The target is an ArsR/SmtB family transcription factor from Nocardia: MSERGVKGSDDDRVFKALASATRRRMLDALKAGSLTTGELCAQLPELDRTTVLQHLRVLEQAELVIGRKVGRERHLSLAPLPIKRIYDRWIGEYARAAVELLDELDSGT

The starting antibody Fv, with heavy (HC) and light (LC) chains each numbered sequentially, is: VH: EVKLVESGGGLVKPGGSLKLSCAASGFTFSDFSMSWVRQTPEKRLEWVATILNDGSFTYSLDSVKGRFTFFRDNARNTLYLQMSSLRSEDTAMYFCSRHDYNQTFKYWGQGTLVTVSS VL: DVLMTQTPLSLPVGLGDQASISCRSSQSLSYSKGNIYLEWYLQKPGQSPKLLIYKVSNRASGVPDRFSGSGSGTDFTLKISRVEAEDLGVYYCFQSNSEPPTFGGGTKLEIK

In silico complex, binder last:
Amino acid sequence: MSERGVKGSDDDRVFKALASATRRRMLDALKAGSLTTGELCAQLPELDRTTVLQHLRVLEQAELVIGRKVGRERHLSLAPLPIKRIYDRWIGEYARAAVELLDELDSGT
Amino acid sequence: EVKLVESGGGLVKPGGSLKLSCAASGFTFSDFSMSWVRQTPEKRLEWVATILNDGSFTYSLDSVKGRFTFFRDNARNTLYLQMSSLRSEDTAMYFCSRHDYNQTFKYWGQGTLVTVSS
Amino acid sequence: DVLMTQTPLSLPVGLGDQASISCRSSQSLSYSKGNIYLEWYLQKPGQSPKLLIYKVSNRASGVPDRFSGSGSGTDFTLKISRVEAEDLGVYYCFQSNSEPPTFGGGTKLEIK
Repeated sequence: MSERGVKGSDDDRVFKALASATRRRMLDALKAGSLTTGELCAQLPELDRTTVLQHLRVLEQAELVIGRKVGRERHLSLAPLPIKRIYDRWIGEYARAAVELLDELDSGT
Repeated sequence: EVKLVESGGGLVKPGGSLKLSCAASGFTFSDFSMSWVRQTPEKRLEWVATILNDGSFTYSLDSVKGRFTFFRDNARNTLYLQMSSLRSEDTAMYFCSRHDYNQTFKYWGQGTLVTVSS
Repeated sequence: DVLMTQTPLSLPVGLGDQASISCRSSQSLSYSKGNIYLEWYLQKPGQSPKLLIYKVSNRASGVPDRFSGSGSGTDFTLKISRVEAEDLGVYYCFQSNSEPPTFGGGTKLEIK
């Protein structure tokens, strides 16, 4: 797998981005629709703006958030594809294995 | 009760290296973003870098990118600044600061002086 | 980068007088939705800077109510209603609306 480190690095960026309660709150705020950077900052009053902007950089580097400039403002939207890739590869696959195990335990009596 | 103490400053020649430390106490270090801010001999204040609470990201002044490395050791409650390829314009008092609720530089250390001179 | 220009550079005042310090940004810090992240700091002689005002007009904990901040757009003001001897030092404005965050050049308050 190391010879394909670019692919593993992409997953690592997504897992690293999701490993923060603050960043997960930011993603939740964007699930309801696009927000400006200012609106997102206002929903995180426990943080200063420089901190919020840096969390946003981590999310953008993981391709979980996309920004689009409209006039003087930057509009932020959730980009769900990397999360779907993590679900397909790491969560759904293991959830199916767990269901199959339960079926085997149920039938192996 | 929040206390920040910088150390590691000194006199160094251009092109040299220096490692600054900021020892933190009186709060849960891993909960807060930290910054380096410097003050030039002309008394101008300049933000240098901010590092997230978990160390996952650092944003820094363009003029120091590639020369300064910022990191933190949350187990030791210490913020670090590794400087290399120092220039005379890097001469300044270097402060560490803890961010807070809607307040960028709420708490400051006393500073450590870096002098870059031939 | 957003340039923050402070006036005056030096402000001599008598004790008990009102002082007014101006900070102008090179671009508007106001948006249709969102806060204005403008802060004021005081650095007393021989000390580290201390936060006075955040988000234009909110006093930090422990800051006397004789300090007030106001402004919008590109123009911001710090007022001290009755200057006391302990107010001596250099005042800096600071913005974090646009990266990189930047300070003003400072205003030295002098007690005459």

Every structure and outcome here is predicted, and none comes from a binding measurement.

## Candidate 1: LC S96D/E99W

LC S96D/E99W greatly reduces predicted binding. In the starting design, our first baseline, the LC S96 backbone hydrogen-bonds to target R49, while LC E99 lies against target L53 and forms a salt bridge with R57. Tryptophan cannot keep that charge pairing, and aspartate may fit poorly at LC 96. The variant has no reliable modelled complex, so both explanations are inferences.

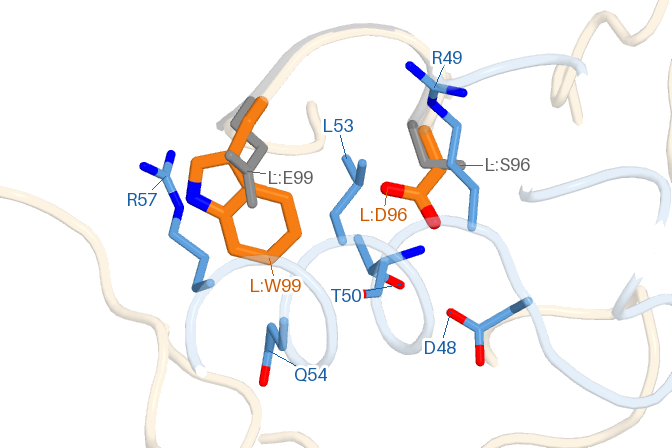
LC S96D/E99W is overlaid on the baseline pose, with old side chains gray, new ones orange, and target residues, including R49, L53 and R57, blue. Here and below, any dashes link polar atoms that lie close in one sampled model; the text follows the consensus of the predictions, so the two can differ.

## Candidate 2: LC N35V/E99Q

With LC N35V/E99Q, predicted binding is sharply reduced, and no dependable pose emerges. LC N35 only grazes target A42. Glutamine keeps roughly the shape of LC E99 but lacks its charge, which suggests that the salt bridge to target R57 matters, although the valine could also contribute.

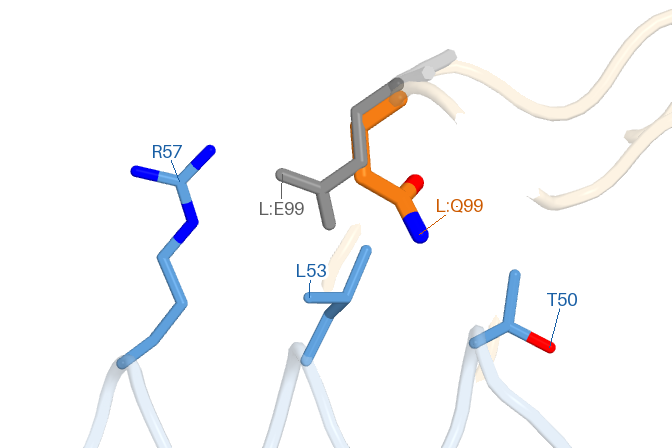
LC E99Q is overlaid on the baseline pose beside target T50, L53 and R57.

## Candidate 3: HC H99T and LC K33N

Pairing HC H99T with LC K33N strongly reduces predicted binding and leaves the pose uncertain. In the baseline, HC H99 hydrogen-bonds to target D48 and T51, and LC K33 makes a salt bridge with target E39. Threonine is probably too short to replace the histidine's bonds. Asparagine removes a charge, but this pair cannot show whether that costs anything.

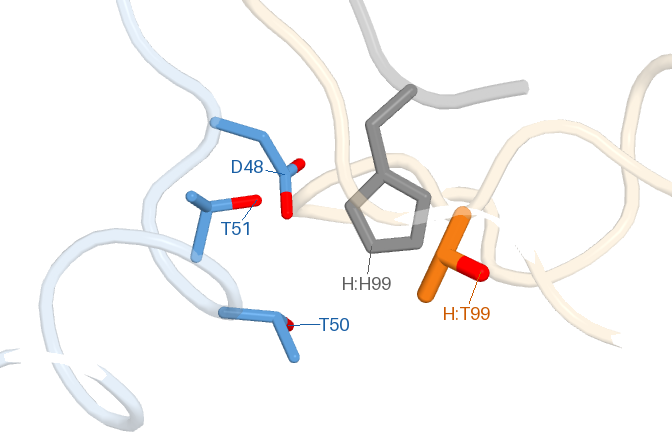
HC H99T is shown with target D48, T50 and T51.

## Candidate 4: HC L52Y/S56L

Predicted binding is much reduced by HC L52Y/S56L. HC L52 rests against target Q54 and H55, and HC S56 hydrogen-bonds to target R23. No trustworthy pose results, but tyrosine may crowd the target helix, and leucine has no hydroxyl to offer the arginine.

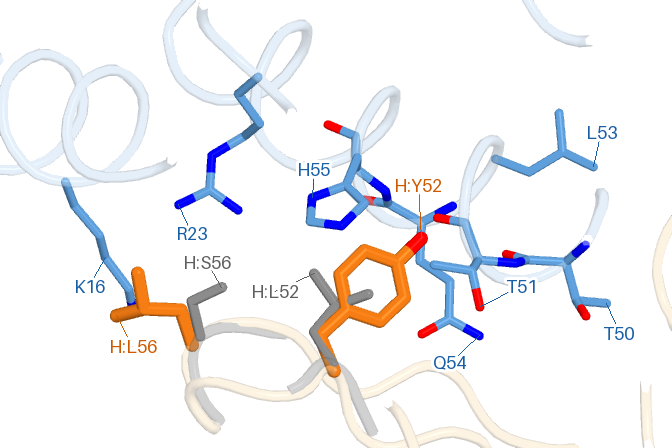
HC L52Y/S56L is placed on the baseline pose near target R23, Q54 and H55.

## Candidate 5: HC N102S and LC Y31E

HC N102S with LC Y31E improves predicted binding, and this design becomes the baseline. LC 31 trades packing against target R72 for a salt bridge with R49. The smaller HC S102 keeps the hydrogen bond to the target P45 backbone but gives up the packing there.

Elsewhere, HC Y101 gains a backbone hydrogen bond with target D48 and stops packing against P45, while LC S30 and S32 lose their backbone bonds to target R72 and E73. The new charge pair plausibly outweighs these losses, though neither substitution is tested alone.

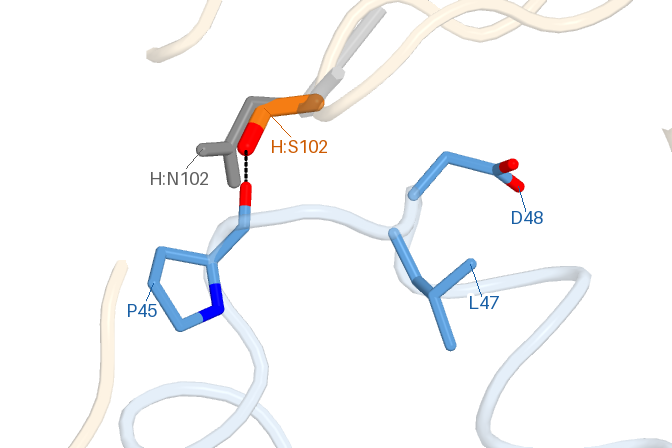
HC N102S is shown with target P45, L47 and D48.

## Candidate 6: HC Y59W and LC Y37M

Combining HC Y59W and LC Y37M greatly reduces predicted binding, with no convincing pose. Both tyrosines provide packing, HC Y59 against target Q54 and LC Y37 against target C41 and R49. Tryptophan may be too bulky at the first site, or flexible methionine a poor replacement for a flat ring at the second.

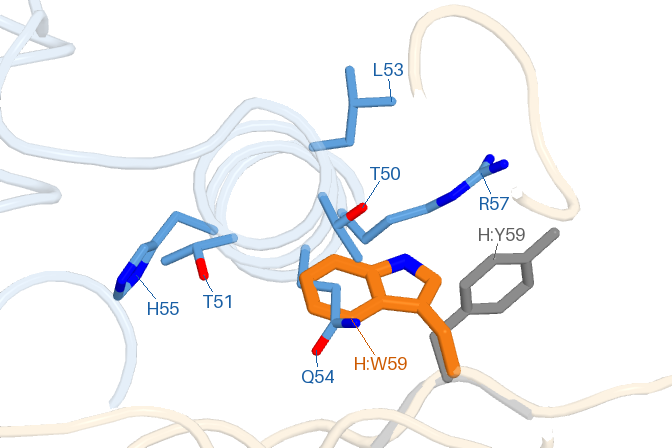
HC Y59W is overlaid on the baseline pose near target L53, Q54 and R57.

## Candidate 7: HC L52M and LC G34K

A large reduction in predicted binding follows HC L52M with LC G34K, and the complex cannot be placed reliably. Methionine may not reproduce the fit of branched leucine against target Q54 and H55. LC G34 only brushes target G38, but lysine there could crowd the interface or change the loop's shape.

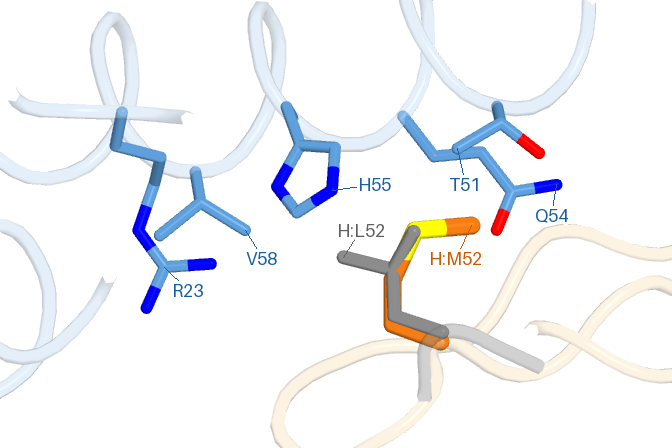
HC L52M is placed on the baseline pose beside target Q54, H55 and V58.

## Candidate 8: HC N53D and LC Y37W

HC N53D with LC Y37W leaves predicted binding essentially unchanged, so neither is carried forward. HC 53 remains in marginal contact with target H55. LC W37 still lies against target R49, with D48 replacing C41 as its other partner. A different aromatic ring appears able to support the arginine, unless the two substitutions offset each other.

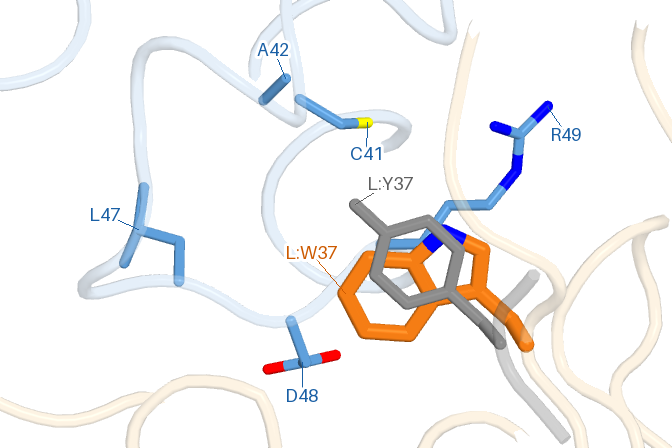
LC Y37W is shown with target C41, D48 and R49.

## Candidate 9: HC T50D and LC Y37R

Predicted binding is heavily reduced with HC T50D and LC Y37R, and the pose is unresolved. In the baseline, HC T50 sits against target T50 and Q54, where aspartate would probably bury an unpaired charge. Arginine at LC 37 replaces a ring with a positive charge beside target R49, which may repel it.

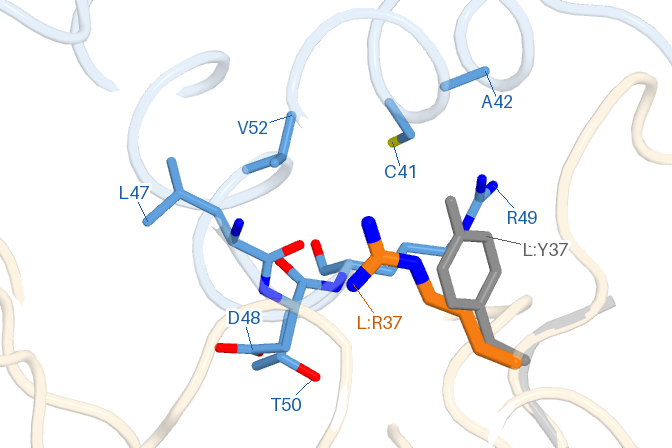
LC Y37R is overlaid on the baseline pose near target C41, D48 and R49.

## Candidate 10: LC Y37Q/S96R

LC Y37Q/S96R sharply reduces predicted binding, and the pose shifts. LC Q37 makes no lasting contact with the target. LC R96 loses the serine's backbone bond to target R49 and merely skims target T50.

HC D54 exchanges its salt bridge with target R23 for a hydrogen bond to S20, and HC N53 gains one to target H55. HC T50 and F57 lose their packing against target T50 and R57, respectively. Disturbing the residues around target R49 thus seems to unsettle the heavy chain too.

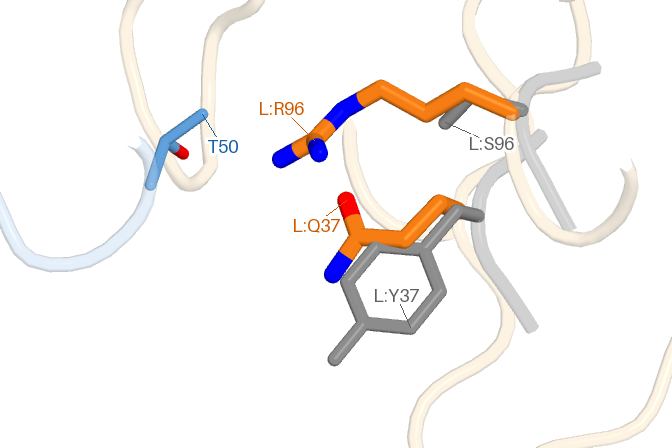
LC Y37Q/S96R is shown near target T50, with the old binder overlaid on the new pose.

## Candidate 11: HC H99R/Y101D

With HC H99R/Y101D, predicted binding is greatly reduced and no reliable pose remains. HC H99 hydrogen-bonds to target D48 and T51 and nestles against D48 and T50. Arginine could complement the aspartate's charge, but may be too long for this space. HC Y101 lies against target E46 and shares a backbone bond with D48, so aspartate there would approach two like charges.

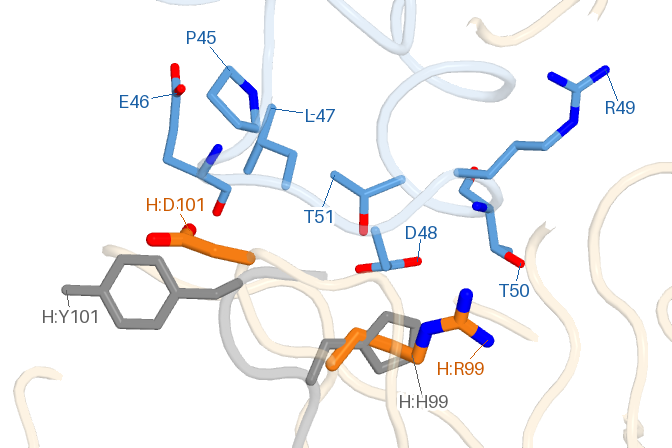
HC H99R/Y101D is placed on the baseline pose near target E46, D48 and T51.

## Candidate 12: HC Y101I/T104R

HC Y101I/T104R strongly reduces predicted binding. Isoleucine branches close to the backbone and might disturb the fit of HC 101 beside target E46 and D48. HC T104 only just reaches target D48 and T50, and there may be no room for arginine. Without a dependable pose, the contacts do not settle the cause.

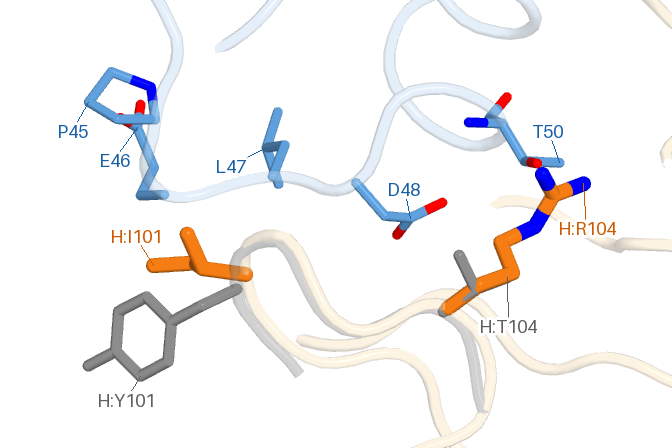
HC Y101I/T104R is overlaid on the baseline pose beside target E46, D48 and T50.

## Candidate 13: HC F57L and LC Y37R

Predicted binding is much reduced by HC F57L with LC Y37R, and the binder's placement is uncertain. HC F57 spreads across target Q54, R57, V58 and Q61, a helical surface that leucine probably covers less well. LC Y37R now features in two large reductions, consistent with a mismatch beside target R49, though neither pair isolates it.

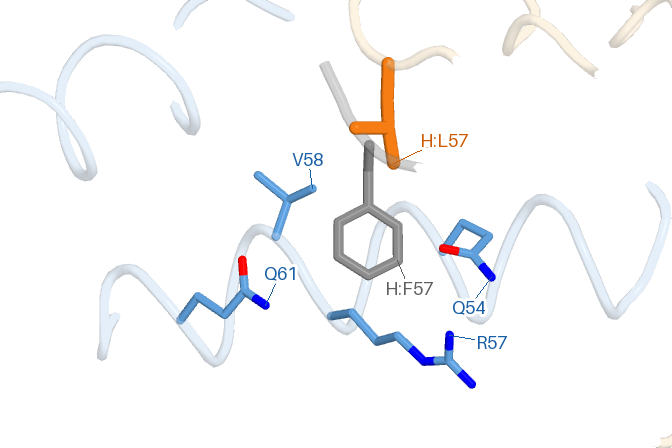
HC F57L is shown with target Q54, R57, V58 and Q61.

## Candidate 14: HC F57Y and LC N97H

Predicted binding is improved by HC F57Y with LC N97H, and both join the baseline. Tyrosine preserves the ring packing against target Q54, R57 and V58, though not Q61. LC H97 keeps the hydrogen bond to target R49, which uses the binder's backbone and so can survive a side-chain change. LC S32 regains its backbone bond to target E73. These small differences do not clearly explain the gain.

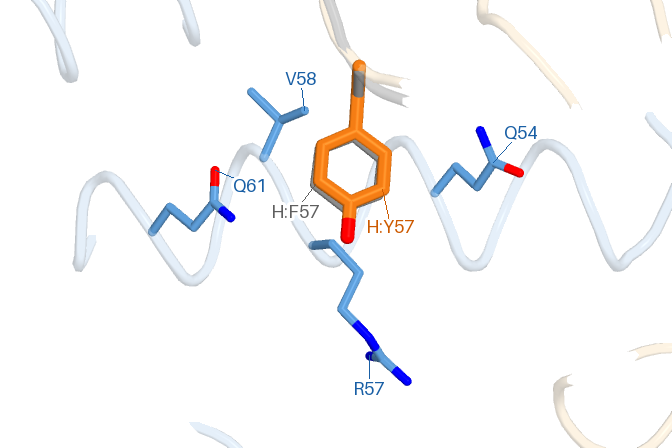
HC F57Y is shown with target Q54, R57, V58 and Q61.

## Candidate 15: HC Y101P and LC K33G

Combining HC Y101P and LC K33G improves predicted binding and gives a new baseline. Proline still rests against target E46 but lacks the tyrosine's backbone bonds with E46 and D48, while neighbouring HC S102 gains one with target L47. Glycine gives up the salt bridge to target E39 and only grazes G38, E39 and A42. Nearby, LC S32 gains a hydrogen bond to target T36, and LC E31 now packs against target G38 instead of bonding to its backbone.

Proline restricts a backbone and glycine frees it, so together they may let the two loops seat better despite the lost contacts.

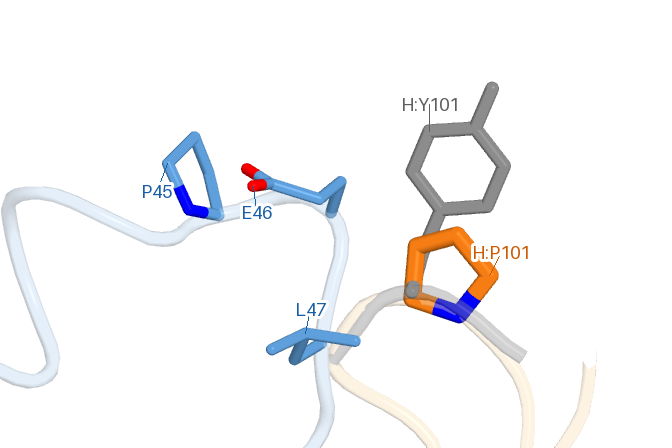
HC Y101P is shown with target P45, E46 and L47.

## Candidate 16: HC D100G and LC S32F

HC D100G with LC S32F greatly reduces predicted binding and yields no credible pose. LC S32 hydrogen-bonds to target T36 and E73, and phenylalanine replaces its hydroxyl with a bulky ring. HC D100 has little contact with target L47 and D48, but glycine could loosen its loop. Either substitution may be responsible.

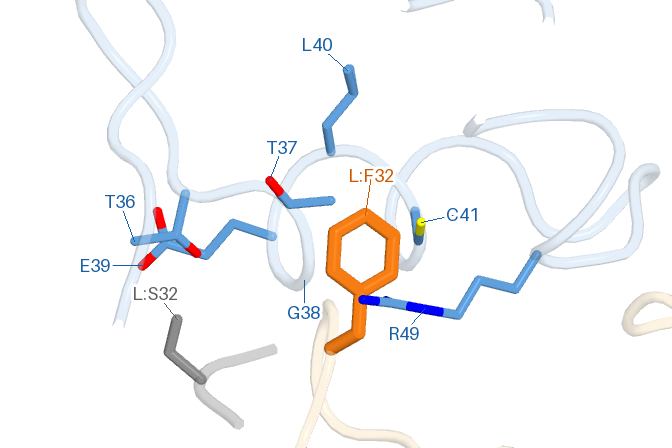
LC S32F is placed on the baseline pose near target T36, G38 and E39.

## What the predictions favor

Candidate 15 is the best design overall, with predicted binding greatly improved over the start and a confidently modelled interface. It carries HC F57Y/Y101P/N102S and LC Y31E/K33G/N97H: VH: EVKLVESGGGLVKPGGSLKLSCAASGFTFSDFSMSWVRQTPEKRLEWVATILNDGSYTYSLDSVKGRFTFFRDNARNTLYLQMSSLRSEDTAMYFCSRHDPSQTFKYWGQGTLVTVSS VL: DVLMTQTPLSLPVGLGDQASISCRSSQSLSESGGNIYLEWYLQKPGQSPKLLIYKVSNRASGVPDRFSGSGSGTDFTLKISRVEAEDLGVYYCFQSHSEPPTFGGGTKLEIK

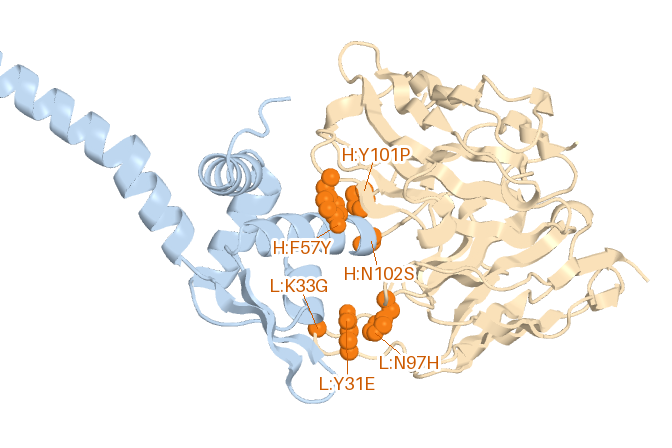
The final complex shows the target in pale blue and the binder in pale orange, with side chains that differ from the start as orange spheres.

Because substitutions come in pairs, the preferences at single positions are inferred. Along the target helix bearing Q54, the predictions favor a ring at HC 57 and keeping HC T50, L52 and Y59 for packing. HC H99 and S33 supply hydrogen bonds to target D48 and T51, respectively.

The target's arginines favor acidic partners: LC E31 for R49, LC E99 for R57 and HC D54 for R23. Target R49 is also held by an aromatic ring at LC 37 and the backbones of LC 96 and 97. Compact residues suit the loops, with HC P101 and S102 beside target E46 and L47, and LC S32 and G33 near target T36, E39 and E73.

The predictions argue against removing the charge at LC 99, replacing HC H99, losing the ring at LC 37, or putting bulk or charge into small contact positions such as HC 50, HC 56, LC 32 and LC 96. Not every salt bridge needs keeping, since the best design does without the one to target E39.